A tryptophan set in a helix is the most distinctive residue of this site on a phosphatidylethanolamine-binding protein from Acetobacteraceae. Around it lie an isoleucine, several strand residues and loops rich in acidic side chains.

Target sequence: MGVMTVTLAMAPGPGFPEGSPAHRYILALALDGDGRPDAPAWIADEEPWPAMRIRPGETDIRGDVQYDEDSGWSLRFFNQADDRSDAPATGLTVHETLRPGAYVTVNEPEGEARSFRVVGVEAV

Starting nanobody (VHH): QLQLVESGGGLVQAGGSLRLSCTASGSVDNQGWFRQGPGKEREFVAYIFWAGGSEYYADSVKGRFTISRDNAKNTLYLQMNSLKSEDTAVYYCAAREDPDGTRYVWGKGTRVTVSS

Structure prediction before any mutation:
Amino acid sequence: MGVMTVTLAMAPGPGFPEGSPAHRYILALALDGDGRPDAPAWIADEEPWPAMRIRPGETDIRGDVQYDEDSGWSLRFFNQADDRSDAPATGLTVHETLRPGAYVTVNEPEGEARSFRVVGVEAV
Amino acid sequence: QLQLVESGGGLVQAGGSLRLSCTASGSVDNQGWFRQGPGKEREFVAYIFWAGGSEYYADSVKGRFTISRDNAKNTLYLQMNSLKSEDTAVYYCAAREDPDGTRYVWGKGTRVTVSS
């Protein structure tokens, strides 16, 4: 299976009782047979899996998907000025098959874990 | 900028062994080996997380190749045993530690030729 584009939008939670369709992550992920991020595929893929963070009133920032066997999946985002990652990684916890309507927990380094909803899964 | 330099390639008879080395100019945690045979696309061979971490292998080399890392020498190894003609390729060391938009750093490669 090739890499899919998975789009996440902020689900209802603190400060956003109805969620926020403008707060998004756009991720390139290969999915295994259970529809979860495929660690063997990430390890074997010579190409990075891009990530994008979109927040209202902020410039979109680019990054990529990372995997560590101990801490799991995360996103690293590059500094806009020099394409270096200065921020701690953003944790990504997948609880279920990634299909529209599924939820993903995003652990942003500056705040509490927050639920995002899968709003799209598209072949690249 | 991180640089990776492979060594240890050469001509070897089928059934023989060879050990490749990859020395990095800076600290890296995640490294792997890829190879490109004549007329083929580059393919995954082996990968290791931090020294002592889990090792991953392509099916075609499992049981014959061993990846390892010496942190004191900042060097990644690939021990290749029971070599076959289909292992003939340029072998590349790669690391995922470069954040500057190249996203992955590659060595120049070292050539391995397995004769029958």
């Amino acid at each position: 299976m090739g890499v899919m584009t998975v789009t996440l939008a902020m689900a209802p939670g603190p400060g956003f009782p109805e969620g926020s369709p403008a707060h998004r992550y756009i991720l390139a992920l290969a999915l295994d047979g259970d529809g979860r991020p495929d660690a063997p595929a990430w390890i074997a893929d010579e190409e990075p899996w891009p990530a994008m963070r979109i927040r209202p009133g902020e410039t979109d920032i680019r990054g990529d998907v990372q995997y560590d066997e101990d801490s799991g999946w995360s996103l690293r985002f590059f500094n806009q000025a020099d394409d270096r990652s200065d921020a701690p990684a953003t944790g990504l916890t997948v609880h279920e098959t990634l299909r529209p309507g599924a939820y993903v927990t995003v652990n942003e380094p500056e705040g509490e874990a927050r639920s995002f909803r899968v709003v799209g899964v598209e072949a690249v | 900028q991180l640089q990776l330099v492979e060594s240890g390639g050469g001509l070897v008879q089928a059934g023989g062994s060879l050990r490749l080395s990859c020395t990095a100019s800076g600290s890296v945690d995640n490294q792997g080996w890829f190879r490109q045979g004549p007329g083929k696309e580059r393919e995954f061979v082996a990968y290791i997380f931090w020294a002592g971490g889990s090792e991953y292998y392509a099916d075609s080399v499992k049981g014959r190749f061993t990846i390892s890392r010496d942190n004191a020498k900042n060097t990644l190894y690939l021990q290749m045993n029971s070599l076959k003609s289909e292992d003939t390729a340029v072998y590349y060391c790669a690391a995922r530690e470069d954040p500057d938009g190249t996203r992955y750093v590659w060595g120049k490669g070292t050539r391995v030729t397995v004769s029958s």

All structures and binding outcomes here are computed, not measured. Each mutant is made from the reference, the best design so far, and compared with it. Numbering runs sequentially along each chain, and residues belong to the binder unless marked as the target's.

## Mutant 1

Do p.Pro99Gly, p.Gly101Ser and p.Thr102Ala affect binding?

Prediction: They seem to: binding improves greatly, and this becomes the reference. Pro99's packing against target Arg84 goes, but two idle positions engage. Ser101 hydrogen-bonds to target Asp64 and touches target Phe78, while Ala102 meets target Trp42 and forms a backbone hydrogen bond with target Asp64. Small residues may let the loop settle closer.

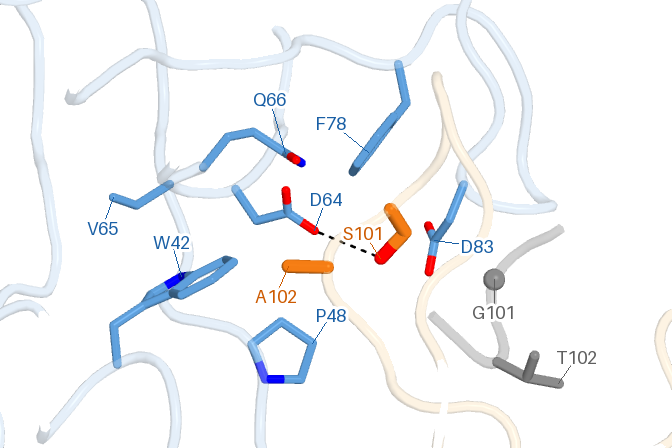
p.Gly101Ser and p.Thr102Ala near target Trp42, Asp64 and Phe78, with old side chains gray, new ones orange and target residues blue. In every panel, a dashed line is a polar contact in that particular model; some don't hold up in repeat predictions, and the text doesn't count them.

## Mutant 2

Could p.Arg103Tyr and p.Tyr104Ala cost the binder some grip?

Prediction: Yes, the modelled grip loosens. Tyr103 takes over Tyr104's contacts with target Ile43 and Glu46, but Arg103's salt bridge to target Asp83 disappears and Ala104 holds nothing steadily. One tyrosine apparently cannot do the work of both residues.

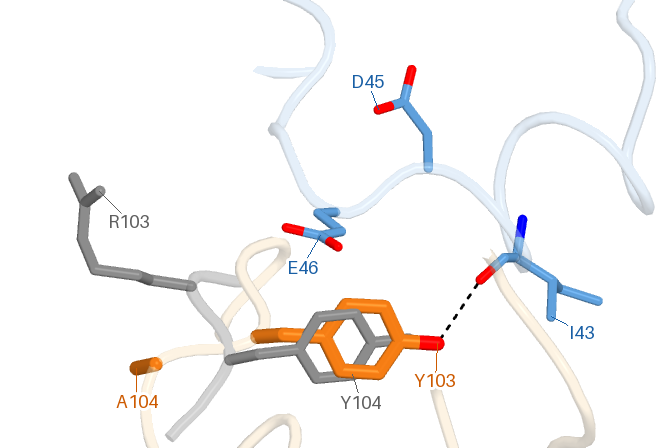
p.Arg103Tyr and p.Tyr104Ala near target Ile43 and Glu46.

## Mutant 3

Can p.Tyr47Glu and p.Phe49Ile be regarded as beneficial?

Prediction: No, they are highly detrimental, leaving no reliable pose. Both original rings cover target Ile43, and Phe49 also reaches target Tyr67 and Glu69. A carboxylate and a smaller, branched side chain probably cover this hydrophobic patch poorly.

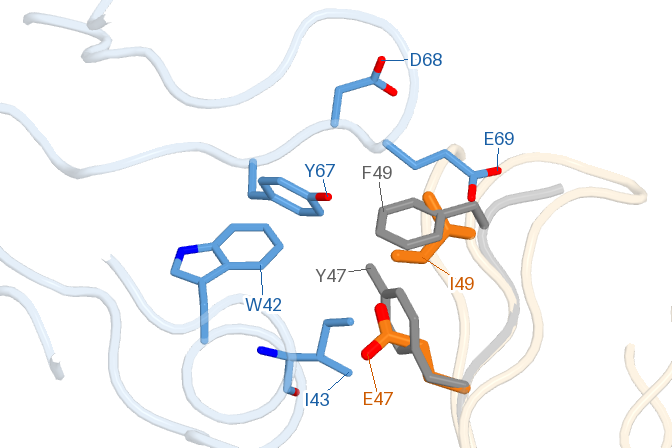
p.Tyr47Glu and p.Phe49Ile overlaid on the reference pose, near target Ile43 and Tyr67.

## Mutant 4

Do p.Phe49Gly, p.Tyr56His and p.Arg96Tyr impair binding?

Prediction: Yes, severely, and the binder cannot be placed with confidence. In the reference, Phe49 and Tyr56 lie against target Ile43, and Arg96 against target Trp42. Glycine plausibly leaves a cavity, though any of the three could be responsible.

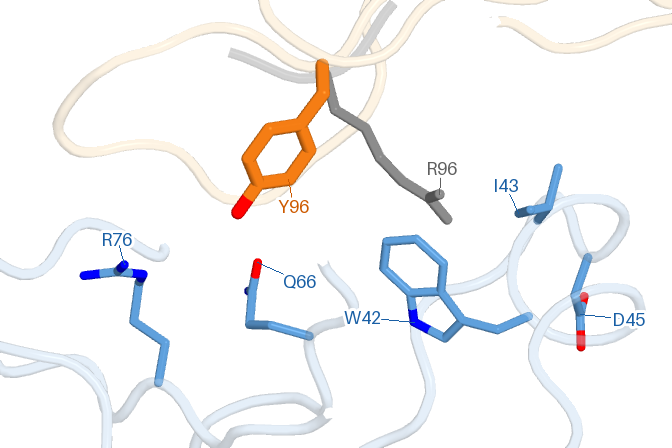
p.Arg96Tyr overlaid on the reference pose, near target Trp42 and Arg76.

## Mutant 5

Which way do p.Tyr47Leu and p.Phe49Ala shift affinity?

Prediction: Downward; affinity likely drops steeply, and no dependable pose emerges. Both replacements are nonpolar but smaller than the rings that met target Ile43, suggesting that hydrophobicity alone is insufficient there.

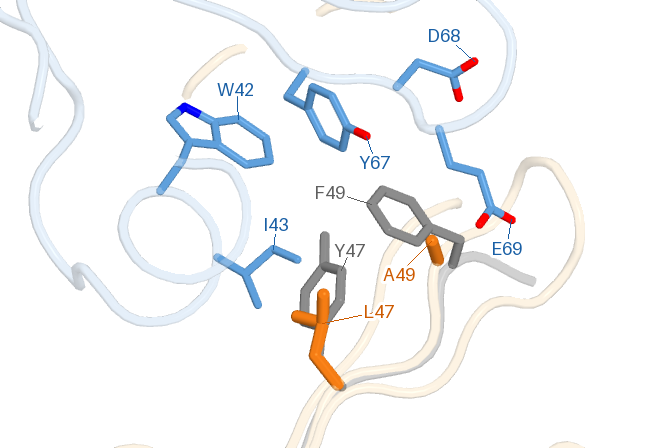
p.Tyr47Leu and p.Phe49Ala overlaid on the reference pose, near target Ile43 and Tyr67.

## Mutant 6

Do p.Asp100Trp, p.Ser101Val and p.Ala102Trp affect binding?

Prediction: They seem to: binding weakens greatly and the pose becomes uncertain. This stretch hydrogen-bonds to target Gln66 and Asp64 in the reference. Valine lacks serine's hydroxyl, and two tryptophans probably crowd the loop.

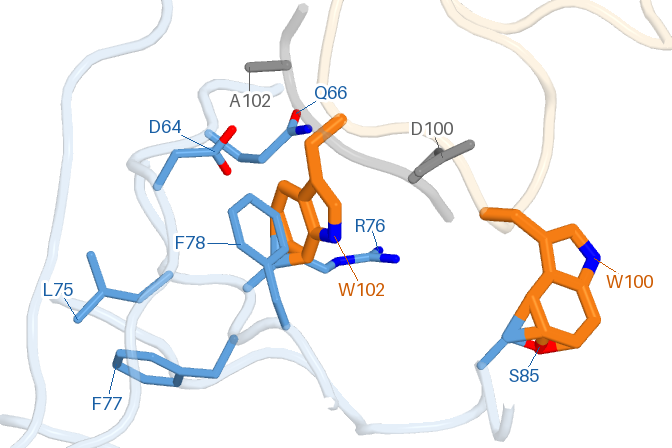
p.Asp100Trp and p.Ala102Trp near target Asp64, Gln66 and Phe78.

## Mutant 7

Could p.Trp50His, p.Ala102Trp and p.Arg103Leu cost some grip?

Prediction: Yes, the computed grip loosens sharply. His50 gains a hydrogen bond to target Glu69, but Leu103 cannot form a salt bridge with target Asp83. Trp102 trades target Trp42 and Asp64 for target Gly63 and Phe78, perhaps because it overfills alanine's niche.

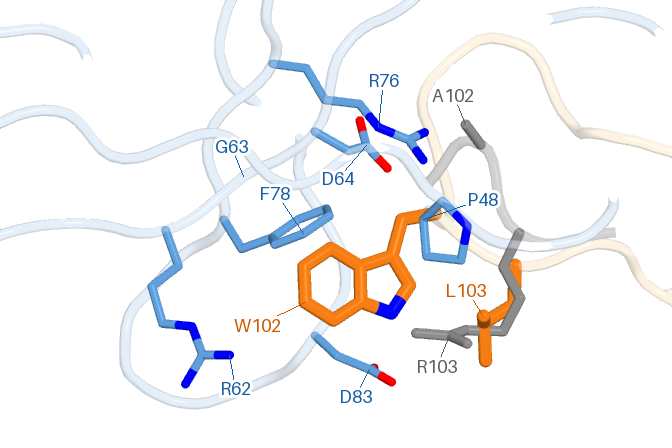
p.Ala102Trp and p.Arg103Leu near target Pro48, Gly63 and Phe78.

## Mutant 8

Can p.Asn30Gln and p.Asp100Gly be regarded as beneficial?

Prediction: Yes, they are beneficial, and both join the reference. Unlike the shorter asparagine, Gln30 reaches target Trp42 and hydrogen-bonds to the backbone of target Tyr67. Gly100 keeps the backbone bond to target Gln66 while shedding a charge that may suit this acidic site poorly. Gly52 and Gly53 gain backbone bonds to target Glu69, although Asp29 now approaches the like-charged target Asp68.

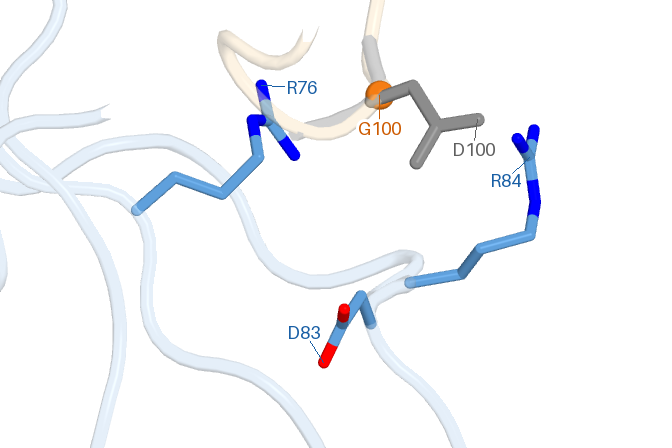
p.Asp100Gly near target Arg76, Asp83 and Arg84.

## Mutant 9

Which way do p.Ala51Ser, p.Ser54Thr and p.Glu55Thr shift affinity?

Prediction: Upward; affinity likely rises, and this becomes the reference. Ala51 only grazes target Glu69 and Asp70, whereas Ser51 hydrogen-bonds to both. Thr54 preserves the bonds to target Glu69, and position 55 still makes no lasting contact. The added hydroxyl is a plausible cause, though it is not tested alone.

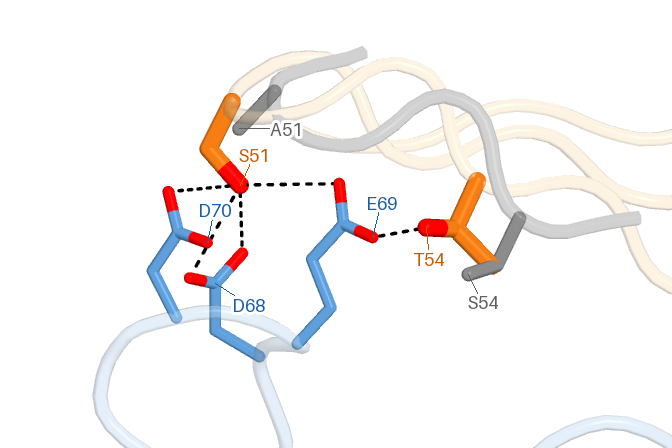
p.Ala51Ser and p.Ser54Thr near target Glu69 and Asp70.

## Mutant 10

Do p.Phe49His, p.Ser51Tyr and p.Ser101Val affect binding?

Prediction: They seem to: binding weakens greatly, with no trustworthy pose. The serines that bond to target Glu69, Asp70 and Asp64 give way to bulkier residues, and the ring against target Ile43 turns polar. Each change could contribute.

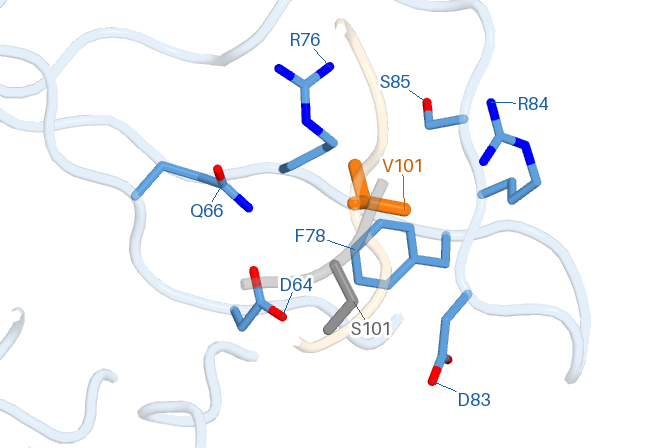
p.Ser101Val overlaid on the reference pose, near target Asp64, Phe78 and Asp83.

## Mutant 11

Could p.Gly52His, p.Arg96Lys and p.Ala102Val cost some grip?

Prediction: Yes, the expected grip is far looser and the placement unclear. Arg96 and Ala102 both rest on target Trp42 in the reference, while Gly52's backbone bonds to target Glu69. These spots may tolerate little change of shape.

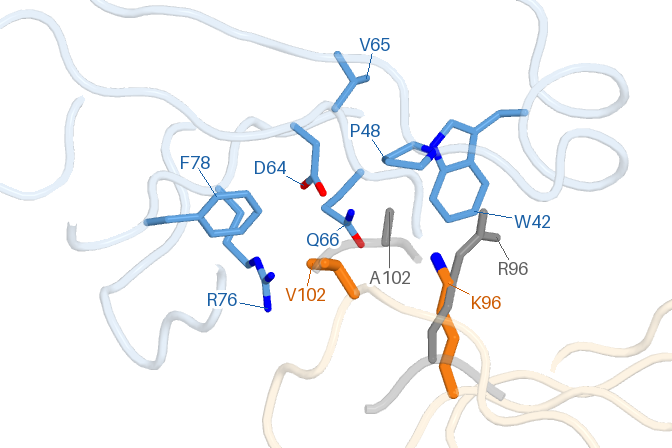
p.Arg96Lys and p.Ala102Val near target Trp42 and Asp64.

## Mutant 12

Do p.Gly52Leu and p.Ser101Asp impair binding?

Prediction: Yes, heavily. Leu52 keeps the backbone bond to target Glu69 and adds packing, but Asp101 loses serine's contacts with target Asp64, Phe78 and Asp83. Ala102 also leaves target Trp42. Repulsion between carboxylates probably displaces the loop.

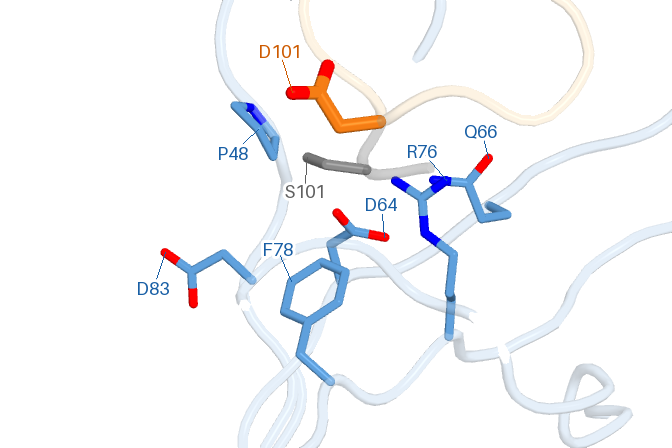
p.Ser101Asp near target Asp64, Arg76 and Asp83.

## Mutant 13

Which way do p.Phe49Met, p.Gly53His and p.Thr54Asp shift affinity?

Prediction: Downward; affinity likely plunges, and the pose is unresolved. Gly53 and Thr54 hydrogen-bond to target Glu69 in the reference, so Asp54 may be repelled. Methionine also removes the ring that covers target Ile43.

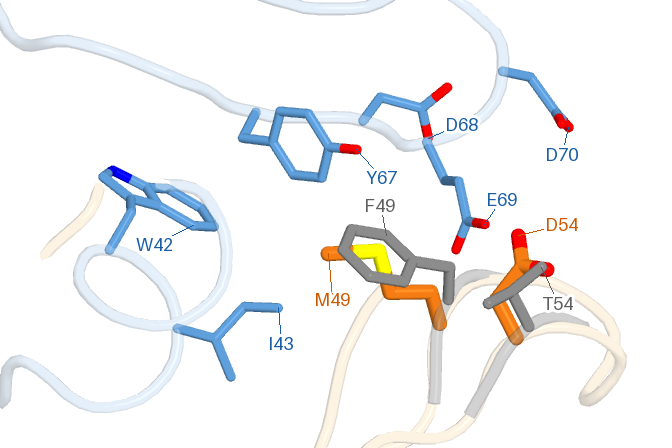
p.Phe49Met and p.Thr54Asp near target Ile43, Tyr67 and Glu69.

## Mutant 14

Do p.Glu97Tyr, p.Ala102Tyr and p.Arg103Tyr impair binding?

Prediction: Yes, binding is badly impaired. Salt bridges to target Arg84 and Glu47 vanish, and Tyr102 merely brushes target Arg76 where alanine engages target Trp42 and Asp64. Bulk at 102 is again a likely problem.

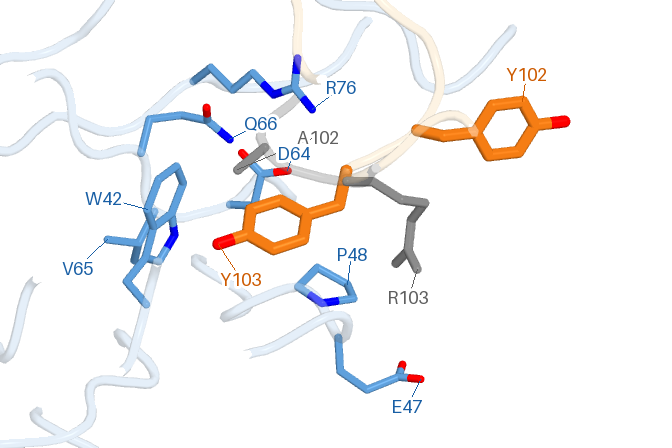
p.Ala102Tyr and p.Arg103Tyr near target Trp42, Pro48 and Arg76.

## Mutant 15

Which way do p.Gly99Asp, p.Gly100Trp and p.Tyr104Met shift affinity?

Prediction: Downward; affinity likely falls a long way, leaving no convincing pose. The glycines may permit the bend that lets Gly100's backbone bond to target Gln66 and Arg76. Methionine also lacks tyrosine's hydroxyl for bonding to the backbone of target Ile43.

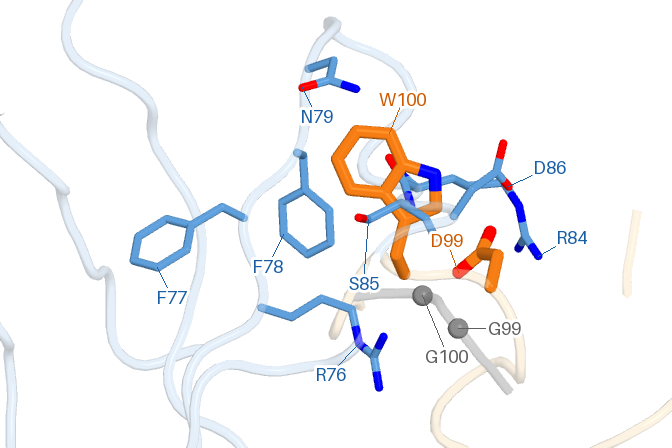
p.Gly99Asp and p.Gly100Trp overlaid on the reference pose, near target Arg76, Arg84 and Ser85.

## Mutant 16

Do p.Glu97Arg and p.Arg103Ala affect binding?

Prediction: They don't appear to, and the reference stays. The salt bridges to target Arg84 and Glu47 both go, while Ala103 still touches target Pro48. These bridges seem dispensable, which points to the added tyrosines as the trouble in mutant 14.

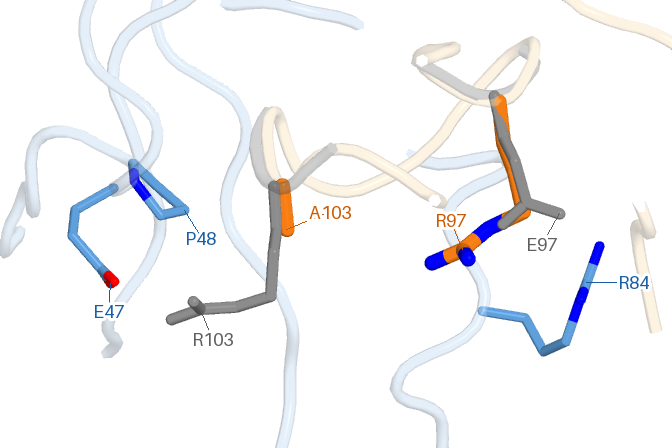
p.Glu97Arg and p.Arg103Ala near target Glu47, Pro48 and Arg84.

## Mutant 17

Could p.Ser101Gly and p.Arg103Lys cost some grip?

Prediction: Yes, the modelled grip loosens greatly. Lys103 gains hydrogen bonds to the backbone of target Trp42 and Asp45, yet Gly101 gives up target Asp64, Phe78 and Asp83. Since alanine is tolerated at 103, losing the serine is the likelier cause.

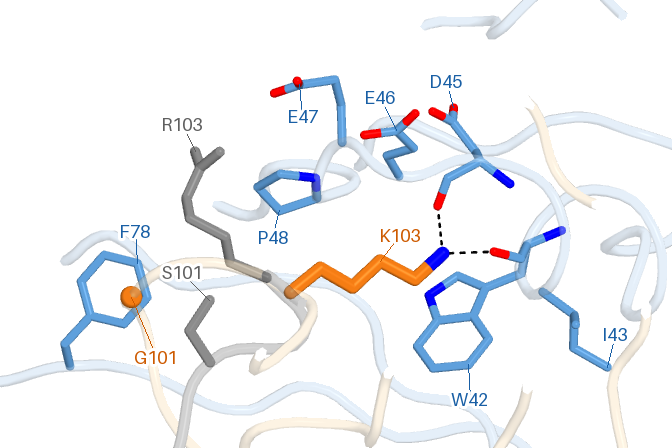
p.Ser101Gly and p.Arg103Lys near target Trp42, Asp45 and Pro48.

## Mutant 18

Can p.Phe49Lys, p.Arg103Tyr and p.Tyr104Trp be regarded as beneficial?

Prediction: No, they are strongly detrimental. Tyr103 and Trp104 still touch target Pro48 and Glu46, respectively. Lys49 forms a salt bridge with target Asp68 but abandons target Ile43 and Tyr67, and residues 51 to 53 lose their bonds to target Glu69. The charge pair seems a poor exchange for aromatic packing.

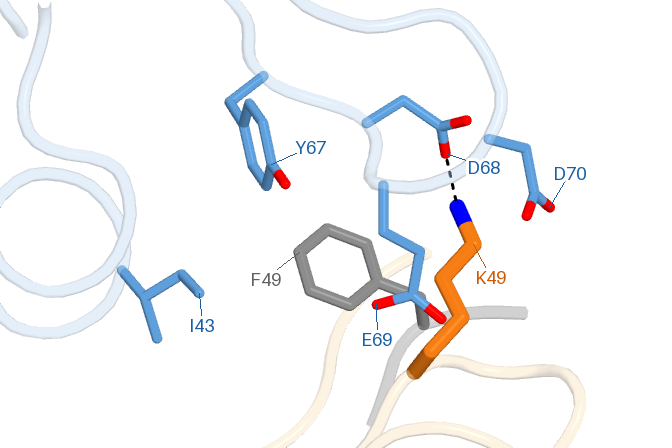
p.Phe49Lys near target Ile43, Asp68 and Glu69.

## Mutant 19

Do p.Gln30Asp, p.Gly52Ser and p.Glu97Arg impair binding?

Prediction: No; binding is left about intact, and the reference stays. Asp30 loses target Trp42 and Tyr67 and sits near the like-charged target Asp68, while Arg97 gives up target Arg84. Ser52 hydrogen-bonds to target Glu69 as Ser51 and Gly53 release it. The contacts do not explain why these losses cost so little.

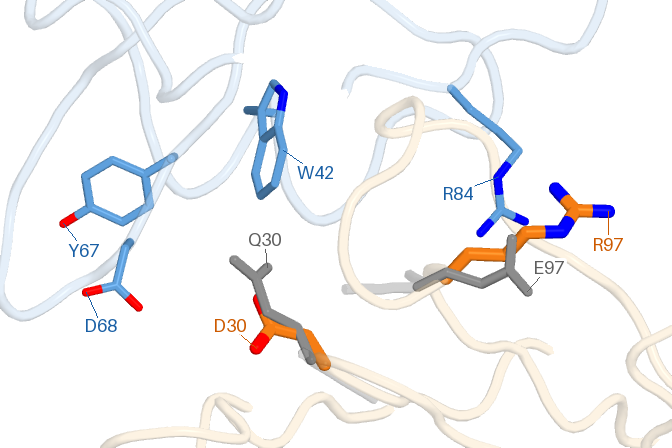
p.Gln30Asp and p.Glu97Arg near target Trp42, Asp68 and Arg84.

## The resulting design

Mutant 9 is the best overall, with predicted binding far better than the start. It carries the substitutions of mutants 1, 8 and 9.

Final sequence: QLQLVESGGGLVQAGGSLRLSCTASGSVDQQGWFRQGPGKEREFVAYIFWSGGTTYYADSVKGRFTISRDNAKNTLYLQMNSLKSEDTAVYYCAAREDGGSARYVWGKGTRVTVSS

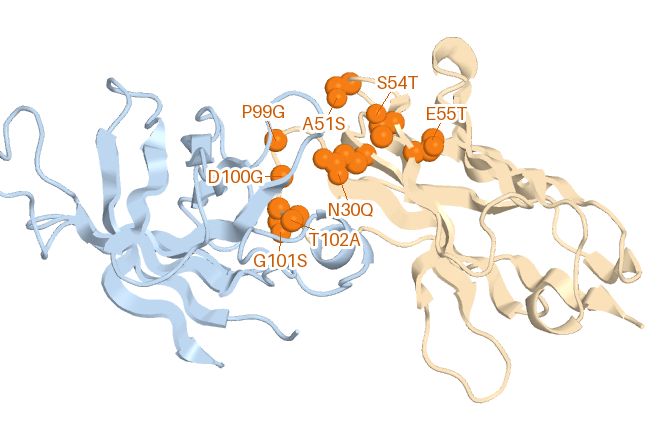
The final complex, with the target pale blue, the binder pale orange and side chains that differ from the start as orange spheres.

What does this target want from a binder?

The predictions favor aromatic cover for target Ile43, supplied by Phe44, Tyr47, Phe49 and Tyr56. Arg96 and Ala102 meet target Trp42, while Phe34, Arg42, Tyr104 and Trp106 surround target Glu46. They also favor small hydrogen-bond donors facing the acids: Ser51 and Thr54 at target Glu69, and Ser101 at target Asp64, within a compact loop with glycines at 99 and 100 and alanine at 102.

Positions 30, 97 and 103 appear more forgiving. Although substitutions are only tested in groups, the predictions argue against replacing Phe49 or Ser101, adding bulk from 99 to 102, and placing an acid at 54 or 101.